This site, on an endonuclease domain-containing protein from Pseudonocardia, mixes two kinds of chemistry. Aliphatic side chains on helices and an adjoining loop lie among arginines and aspartates, so a binder has to cover nonpolar surface while accommodating charges of both signs.

Target sequence: MVSGRVVDALVWADPRAGSPPETRLRLVLVLGGLPRPVPQHPVLDDARRTALWLDLAYPDHRLGIEYDGGGHFATPEAARADAGRHTRLVAAGWRVLRYTALDMHRRPDEIVAEVGQVLDHSRRDAAQRAVEIDSSR

Starting antibody Fv, heavy and light variable domains: VH: EVQLVESGGGLVQPGGSLRLSCAASGFTDSNSHWHWVRQAPGKGLEWVAYITGNGLRKDYADSVKGRFTISADTSKNTAYLQMNSLRAEDTAVYYCARLEIIVEEPIRAGLSYWGQGTLVTVSS VL: DIQMTQSPSSLSASVGDRVTITCRASQDIYDDLAWYQQKPGKAPKLLIYSADSLESGVPSRFSGSGSGTDFTLTISSLQPEDFATYYCQQLYWASGTFGQGTKVEIK

Co-folded model of the target and the binder:
Amino acid sequence: MVSGRVVDALVWADPRAGSPPETRLRLVLVLGGLPRPVPQHPVLDDARRTALWLDLAYPDHRLGIEYDGGGHFATPEAARADAGRHTRLVAAGWRVLRYTALDMHRRPDEIVAEVGQVLDHSRRDAAQRAVEIDSSR
Amino acid sequence: EVQLVESGGGLVQPGGSLRLSCAASGFTDSNSHWHWVRQAPGKGLEWVAYITGNGLRKDYADSVKGRFTISADTSKNTAYLQMNSLRAEDTAVYYCARLEIIVEEPIRAGLSYWGQGTLVTVSS
Amino acid sequence: DIQMTQSPSSLSASVGDRVTITCRASQDIYDDLAWYQQKPGKAPKLLIYSADSLESGVPSRFSGSGSGTDFTLTISSLQPEDFATYYCQQLYWASGTFGQGTKVEIK
């Protein structure tokens, strides 16, 4: 069986039904053939002398992958803090993709395709830059 | 007991084709990746191809890209390597290998299971 | 493609010696490195996964260390059955490339 249902069933059939959603998201990515992301990665915010923490990261690609539990919509204050955090991550040169439990349940193969596209573009950009440096003056 | 058994190797002339099979038994998880790894006589290990358990991502070493096709049939718990336009430098023992997936553990960086290998000889 | 460079390509050692083999990746692969042992006519055998974790059934004289780009396999006291060829492999990308191998021979 080579369908998204097989990957989805593995993720949701985890015998430890209470496994952290971030751990399940990591499993979806790795079983989908993507590199293993780094958990709990800090992004330095020099202006505020603090760190922004990402659930999962591909640091060489400036890409964060996060579980979205919906807590940032709990209050207007949480929503504003979340928008500010996102702006700070973008300012630091990072892209962040967010996925809900429903996303992991319904479309795990699409998650892999989306993250894979970003990683594949980043590799292609690095390879093109190397060719341009080698052949340009 | 977990086992991988390769078959389909043999003697073939340059430009010919072969199809290798890797039959898995004793695995409780169908989502582990399949890898083909080859070893030319007297040489080291060379990664050839992988396919994810659901078949949606696959890739090949540059040396075989465009000539080899990896596939998997989950219902038969079997992976295949279709080898076309074979060359003398493709002569090798071809191994099938897979990750071990343990529920509740991070995915390991290491191929826990290997078949015995099947010899492919490309000679005029 | 991630290039894996092993050193040395061969070495001679005696039973009881401490043996160290190194592997260098062309880019950061974090801890996504495996070590294998292979004897003539046999399939490779996984020794170390994820850089420093010992595979089940592998003797404790084997150990792995390192992260990022530089990795080491150590055999603390070489035994007669350890004369073999050793390979590293990156699995950060699923296109898991191997080092060229290190042959450990009887002195």

Numbering is sequential along each chain. Binder residues are marked heavy or light; all others belong to the target. Each design is compared with the reference, the best design up to that point. All structures and binding outcomes are computational estimates, and none has been measured.

## Design 1: heavy 31

Heavy p.Asn31Ile replaces a CDR-H1 amide that rests against Leu31. One would expect this variant to bind more weakly than the reference. Isoleucine looks a natural partner for leucine, but the model finds no reliable pose, leaving the cause open. The substitution is dropped.

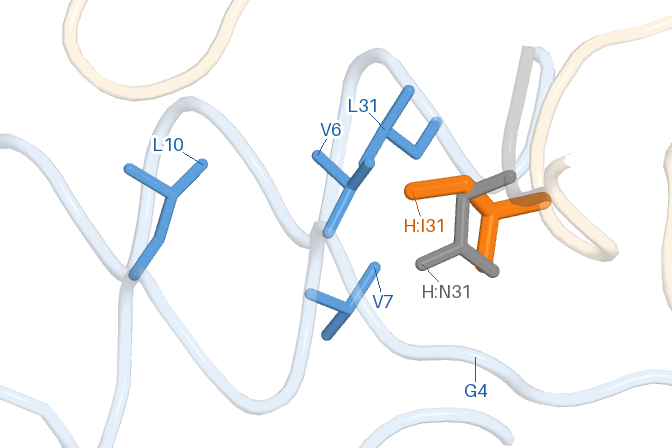
Heavy p.Asn31Ile near target Val7, Leu10 and Leu31, with the old side chain gray, the new one orange and target residues blue. Only one of the repeated predictions is pictured each time, with dashes for its possible hydrogen bonds; only those that persist from model to model count as bonds in the text.

## Design 2: light 30 and 93

Light p.Tyr30Lys and p.Trp93Asp exchange aromatics for charges. The tyrosine contacts Val38, and the tryptophan lies against Pro35, Leu119 and Arg123. The computed outcome is negative for binding, and neither is kept. No dependable pose emerges; lost nonpolar coverage is a plausible cause, though it cannot be assigned to either position.

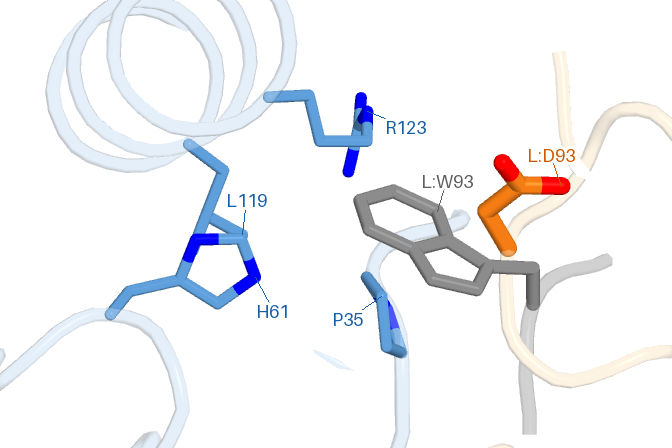
Light p.Trp93Asp with target Pro35, His61, Leu119 and Arg123.

## Design 3: heavy 54

Heavy p.Asn54Ser shortens a CDR-H2 residue that hydrogen-bonds to Asp109. This variant is predicted to be about as effective a binder as the reference, which stays. Serine only grazes Asp109, while heavy His33 gains packing on Leu31. The hydrogen bond seems either to be worth little or to be compensated.

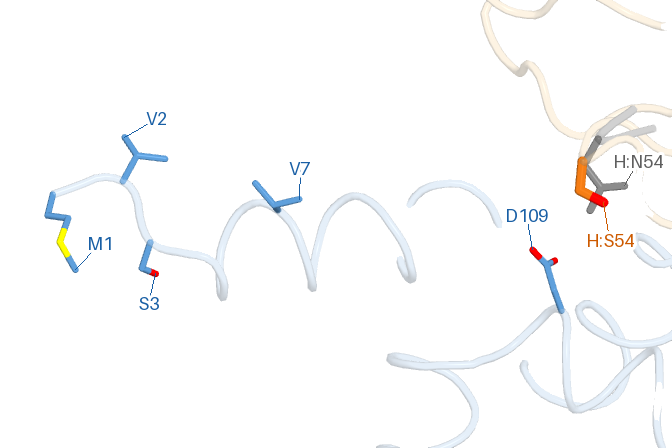
Heavy p.Asn54Ser with target Val2, Ser3, Val7 and Asp109.

## Design 4: heavy 57 and 104

Heavy p.Arg57Val is paired with heavy p.Glu104Tyr. The arginine lies along Leu34 and Val112 and forms a salt bridge with Asp120; the glutamate has no stable contact. Modelled binding comes out weaker than for the reference, and both are dropped. The pose is uncertain. Valine has neither arginine's reach nor its charge, but the tyrosine could also be responsible.

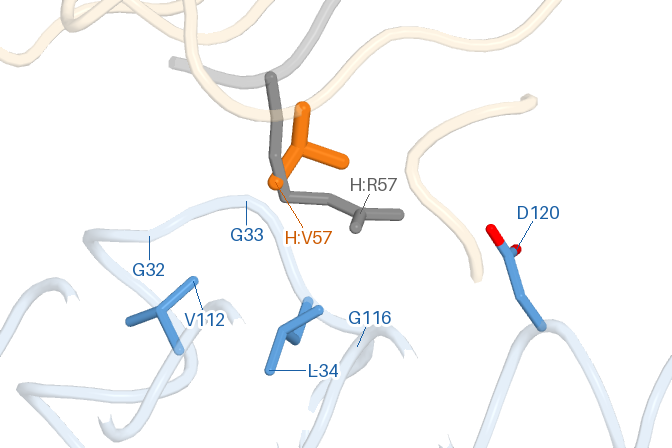
Heavy p.Arg57Val with target Leu34, Val112 and Asp120.

## Design 5: heavy 101 and light 95

Heavy p.Ile101Val trims a CDR-H3 residue that brushes Leu31, and light p.Ser95Asp charges a CDR-L3 position with no lasting contact. One would expect this variant to bind more tightly, and it becomes the reference.

Light Asp95 forms a salt bridge with Arg123, while heavy Val101 still only brushes Leu31. The pose shifts: heavy Asn54 moves its hydrogen bond from Asp109 to the Leu31 backbone, heavy Leu56 reaches Val112, and light Trp93 reaches His61. Heavy His33 loses its hydrogen bond to the Leu31 backbone, and heavy Thr52 its packing on Gly32. The new charge pair is an attractive explanation, but neither substitution is tested alone.

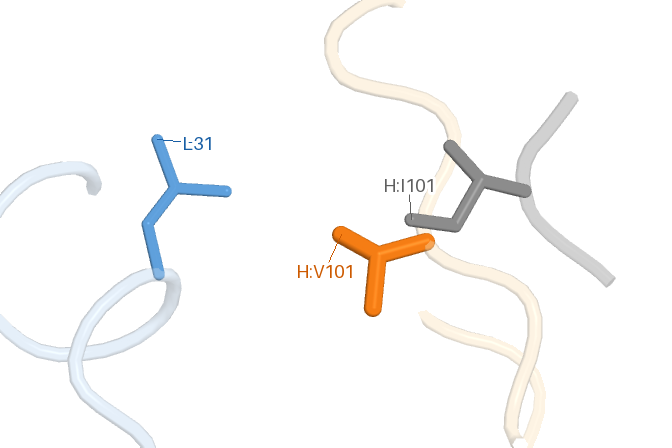
Heavy p.Ile101Val beside target Leu31, with the old binder laid onto the new pose.

## Design 6: heavy 54 and 104, light 32

Heavy p.Asn54Thr, heavy p.Glu104Tyr and light p.Asp32Met come together. The asparagine bonds to the Leu31 backbone, the glutamate has no regular partner, and the aspartate pairs with Arg36. The computed outcome is strongly negative for binding, so none is kept. With no trustworthy pose to inspect, the lost Arg36 salt bridge is only one candidate cause.

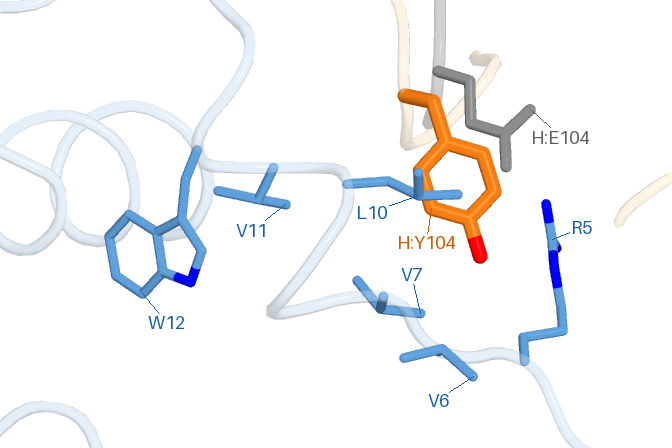
Heavy p.Glu104Tyr with target Arg5, Val6, Leu10 and Trp12.

## Design 7: heavy 53, 54 and 103

The substitutions are heavy p.Gly53Lys, p.Asn54Lys and p.Val103Ile. The glycine makes no steady contact, the asparagine bonds to the Leu31 backbone, and the valine skims Leu27. This variant is a stronger predicted binder and becomes the reference.

Heavy Lys54 forms a salt bridge with Asp109 and heavy Ile103 packs against Leu27, while heavy Lys53 finds no partner. Heavy His33 regains its backbone hydrogen bond, and heavy Ile107 packs on Arg36. Both the charge match and the fuller hydrophobic contact may help, in unknown proportions.

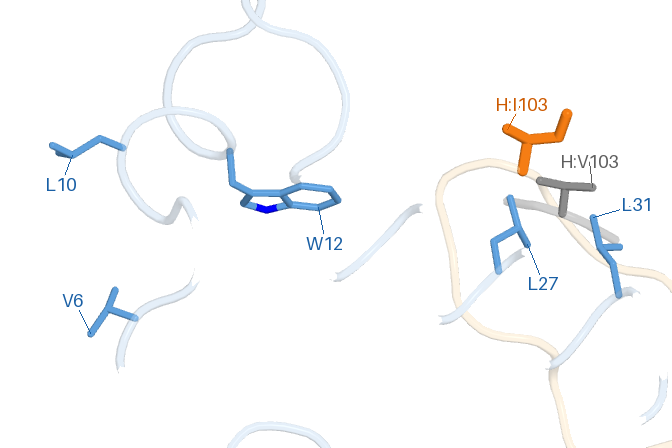
Heavy p.Val103Ile with target Leu10, Trp12, Leu27 and Leu31.

## Design 8: heavy 31 and 52

Heavy p.Asn31Tyr enlarges a residue lying against Leu31, and heavy p.Thr52Ser shrinks one in marginal contact with Leu31, Gly32 and Gly33. Predicted binding comes out much weaker than for the reference, and both are discarded. No reliable pose is found. As in design 1, heavy 31 may tolerate a more hydrophobic residue poorly, although the serine confounds this reading.

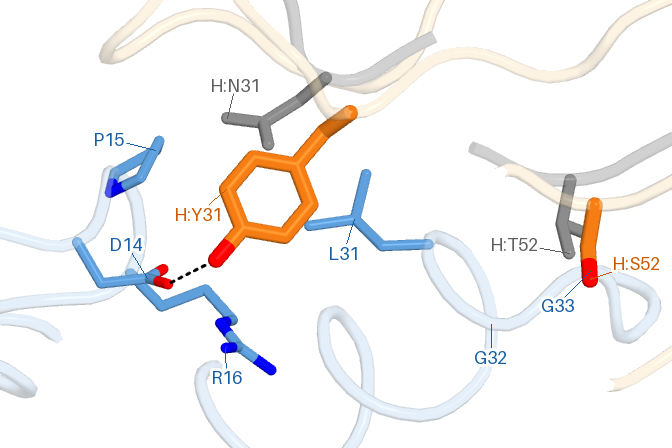
Heavy p.Asn31Tyr and p.Thr52Ser with target Pro15, Leu31, Gly32 and Gly33.

## Design 9: heavy 108

Heavy p.Arg108Tyr replaces a CDR-H3 arginine that has no persistent target contact. One would expect the variant to bind more tightly, and it becomes the reference.

The tyrosine packs on Val30 and hydrogen-bonds to the backbone of Val30 and Leu34. The pose shifts, bringing heavy Pro106 against Arg26 and Leu27 and letting the heavy Glu105 backbone bond to Arg26. Heavy His33 loses its backbone hydrogen bond, heavy Leu56 leaves Val112, and heavy Ile107 leaves Val30. The gain could come from the new contacts or from removing a positive charge facing a site that bears Arg26 and Arg36.

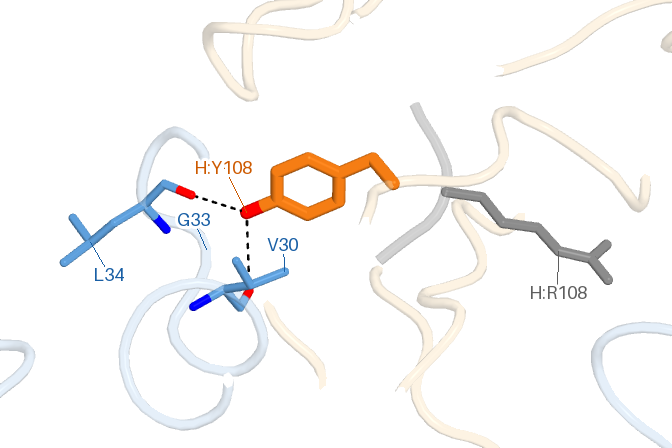
Heavy p.Arg108Tyr with target Val30, Gly33 and Leu34.

## Design 10: heavy 108

Heavy p.Tyr108Ser removes the ring that packs on Val30 and bonds to the target backbone. The computed outcome is flat for binding, so tyrosine stays. Serine hardly reaches Val30, the pose shifts, and heavy Pro106 loses its own Val30 contact. That this costs so little suggests design 9 owed more to losing arginine than to gaining tyrosine.

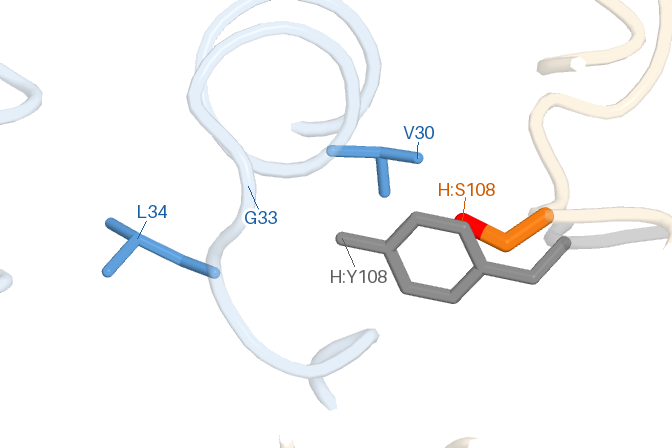
Heavy p.Tyr108Ser with target Val30, Gly33 and Leu34.

## Design 11: heavy 102 and light 55

Heavy p.Ile102Lys and light p.Glu55Gln alter CDR-H3 and CDR-L2 residues that make no sustained contact. The variant is modelled as an equally effective binder and is not adopted. Neither new side chain engages the target, which probably explains the tolerance. Light Asp31 pairs with Arg36 here, without evident benefit.

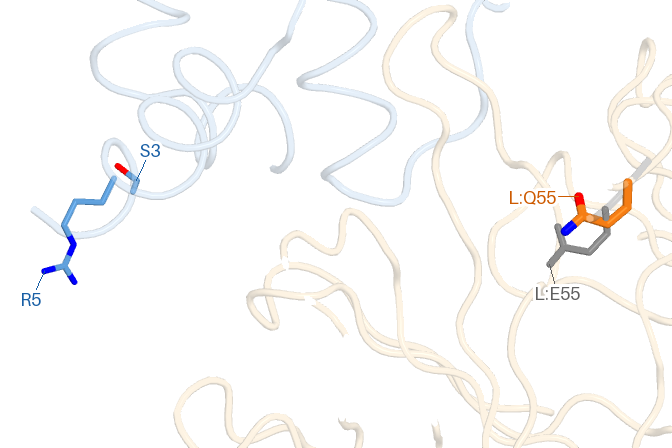
Light p.Glu55Gln with target Ser3 and Arg5.

## Design 12: heavy 56

Heavy p.Leu56Val shortens a CDR-H2 side chain that rests on Asp109. Predicted binding comes out about equal to the reference, which is unchanged. Valine packs on Val112 as well as Asp109, so either aliphatic residue appears adequate.

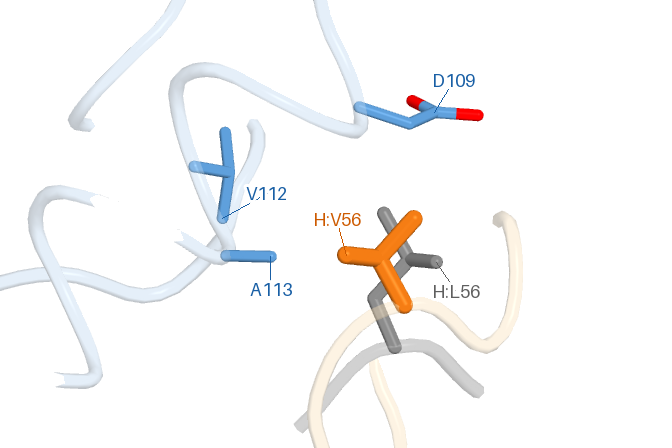
Heavy p.Leu56Val with target Asp109, Val112 and Ala113.

## Design 13: heavy 31, 52 and 54

Heavy p.Asn31Ile, p.Thr52Ser and p.Lys54Ser are combined. The asparagine contacts Leu31, the threonine brushes Gly32 and Gly33, and the lysine pairs with Asp109. One would expect this variant to bind far more weakly, and it is discarded.

Heavy Ile31 still packs on Leu31, but heavy Ser52 only grazes Gly32 and heavy Ser54 only grazes Asp109. The lost salt bridge probably matters. However, isoleucine alone was unfavorable in design 1, so it may share responsibility for reasons the contacts do not show.

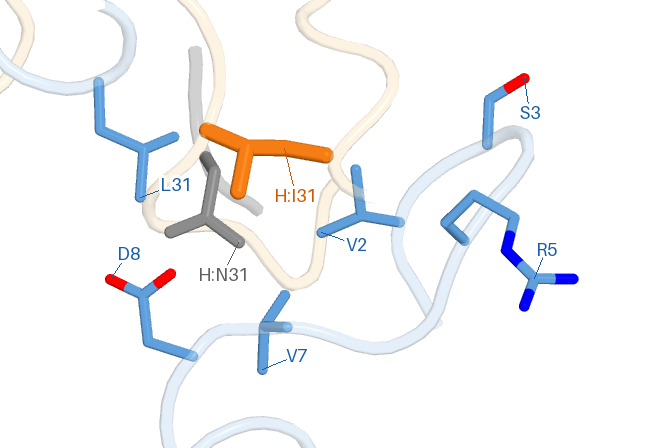
Heavy p.Asn31Ile with target Val7, Asp8 and Leu31.

## Design 14: heavy 26 and 108

Heavy p.Gly26Leu changes a CDR-H1 residue with no steady contact, while heavy p.Tyr108Leu replaces the ring that meets Val30 and the target backbone. The computed outcome is flat for binding, and the reference stands.

Heavy Leu26 stays unengaged, and heavy Leu108 keeps the Val30 packing without the hydrogen bonds. Light Asp31 gains a salt bridge to Arg36 as heavy Ile107 loses contact with it. Tyrosine, serine and leucine fare alike at heavy 108, supporting the inference that shedding arginine is what counts.

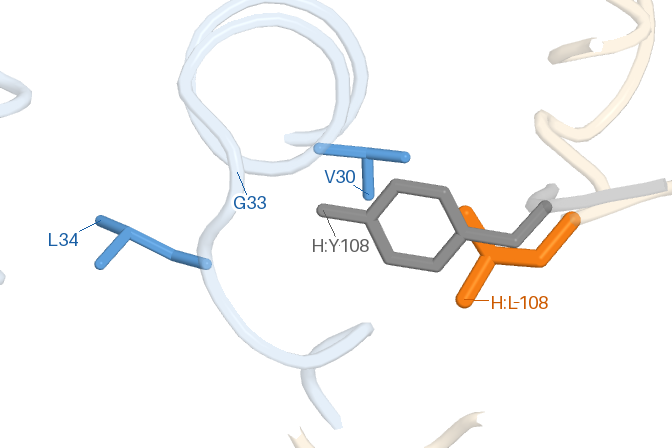
Heavy p.Tyr108Leu with target Val30, Gly33 and Leu34.

## Design 15: heavy 56 and 106

Heavy p.Leu56Val is joined by heavy p.Pro106Val. The leucine rests on Asp109, and the proline lies against Arg26, Leu27 and Val30. This variant is predicted to be a stronger binder and becomes the reference.

Heavy Val56 adds Val112, heavy Val106 keeps the proline's partners, and heavy Ile103 now packs on Leu31. Because p.Leu56Val alone was neutral, p.Pro106Val probably makes the difference, by itself or in combination. Releasing proline's backbone constraint may let CDR-H3 settle better against the helix.

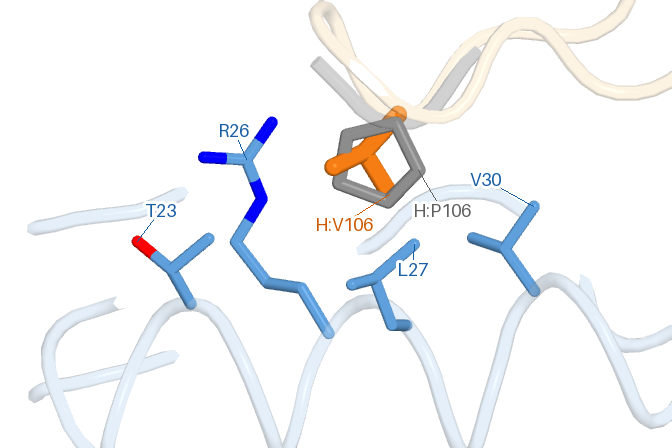
Heavy p.Pro106Val with target Thr23, Arg26, Leu27 and Val30.

## Design 16: heavy 33, light 32 and 92

Heavy p.His33Leu accompanies light p.Asp32Tyr and p.Tyr92Met. The histidine packs on Leu31 and Gly33, the aspartate lies against Arg36 in a salt bridge, and the tyrosine covers Pro35. Modelled binding comes out far weaker than for the reference, and none is retained.

Heavy Leu33 and light Met92 make only glancing contacts. Light Tyr32 still packs on Arg36 but offers a hydrogen bond in place of the charge pair. Heavy Thr52 gains Gly32, while heavy Tyr108 loses Arg36 and light Tyr30 loses Val38. The damage is probably spread across the loop-binding surface.

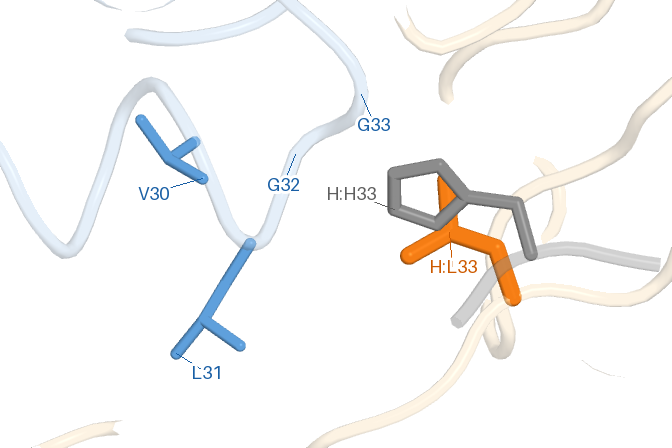
Heavy p.His33Leu with target Val30, Leu31, Gly32 and Gly33.

## Design 17: heavy 54 and light 32

Heavy p.Lys54Leu and light p.Asp32Pro replace the salt-bridge partners of Asp109 and Arg36, respectively. One would expect the variant to bind more weakly than the reference, and both are dropped. The leucine scarcely meets Asp109, the proline makes no stable contact, and heavy Tyr108 loses Arg36. Lost charge pairing is the likely cause, though the two positions cannot be separated.

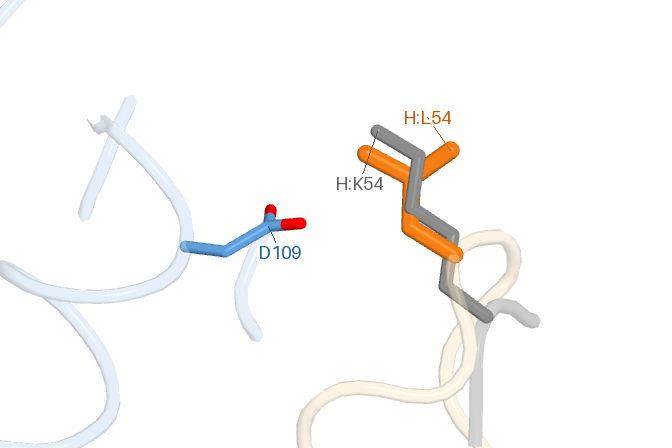
Heavy p.Lys54Leu with target Asp109.

## The resulting binder

Design 15 is the best overall, with a confidently modelled interface and far better predicted binding than the start. It carries heavy p.Gly53Lys, p.Asn54Lys, p.Leu56Val, p.Ile101Val, p.Val103Ile, p.Pro106Val and p.Arg108Tyr, plus light p.Ser95Asp.

Final sequence: VH: EVQLVESGGGLVQPGGSLRLSCAASGFTDSNSHWHWVRQAPGKGLEWVAYITKKGVRKDYADSVKGRFTISADTSKNTAYLQMNSLRAEDTAVYYCARLEVIIEEVIYAGLSYWGQGTLVTVSS VL: DIQMTQSPSSLSASVGDRVTITCRASQDIYDDLAWYQQKPGKAPKLLIYSADSLESGVPSRFSGSGSGTDFTLTISSLQPEDFATYYCQQLYWADGTFGQGTKVEIK

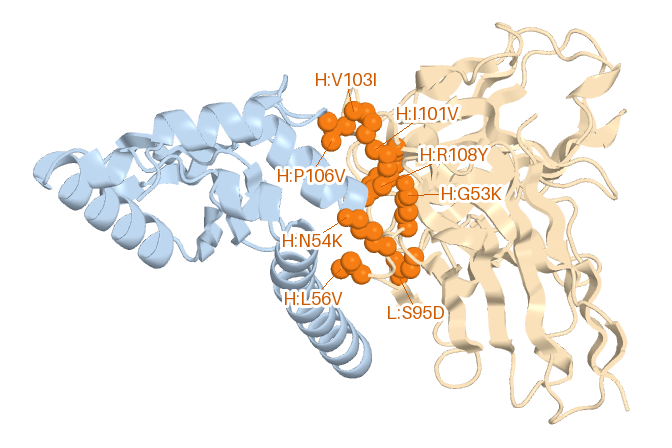
The whole final complex, with the target pale blue, the binder pale orange and side chains that differ from the start as orange spheres.

The predictions favor aliphatic CDR-H3 side chains at heavy 101, 103 and 106 over the helical patch of Leu27, Val30 and Leu31, with heavy Ile107 against Arg36. Heavy 108 does better uncharged than as arginine, and heavy 56 accepts leucine or valine. Rings cover the neighboring loop: heavy His33 at Gly33, light Tyr30 at Val38, and light Tyr92 and Trp93 at Pro35, the tryptophan extending to His61, Leu119 and Arg123.

Around this packing, the predictions favor complementary charges. Heavy Lys54 meets Asp109 and heavy Arg57 meets Asp120, while light Asp31 and Asp32 meet Arg36, and light Asp95 and framework Asp1 meet Arg123. They disfavor isoleucine, and possibly tyrosine, in place of heavy Asn31. They also argue against stripping the rings or neutralizing heavy 54, heavy 57 or light 32, although that evidence comes from combined substitutions.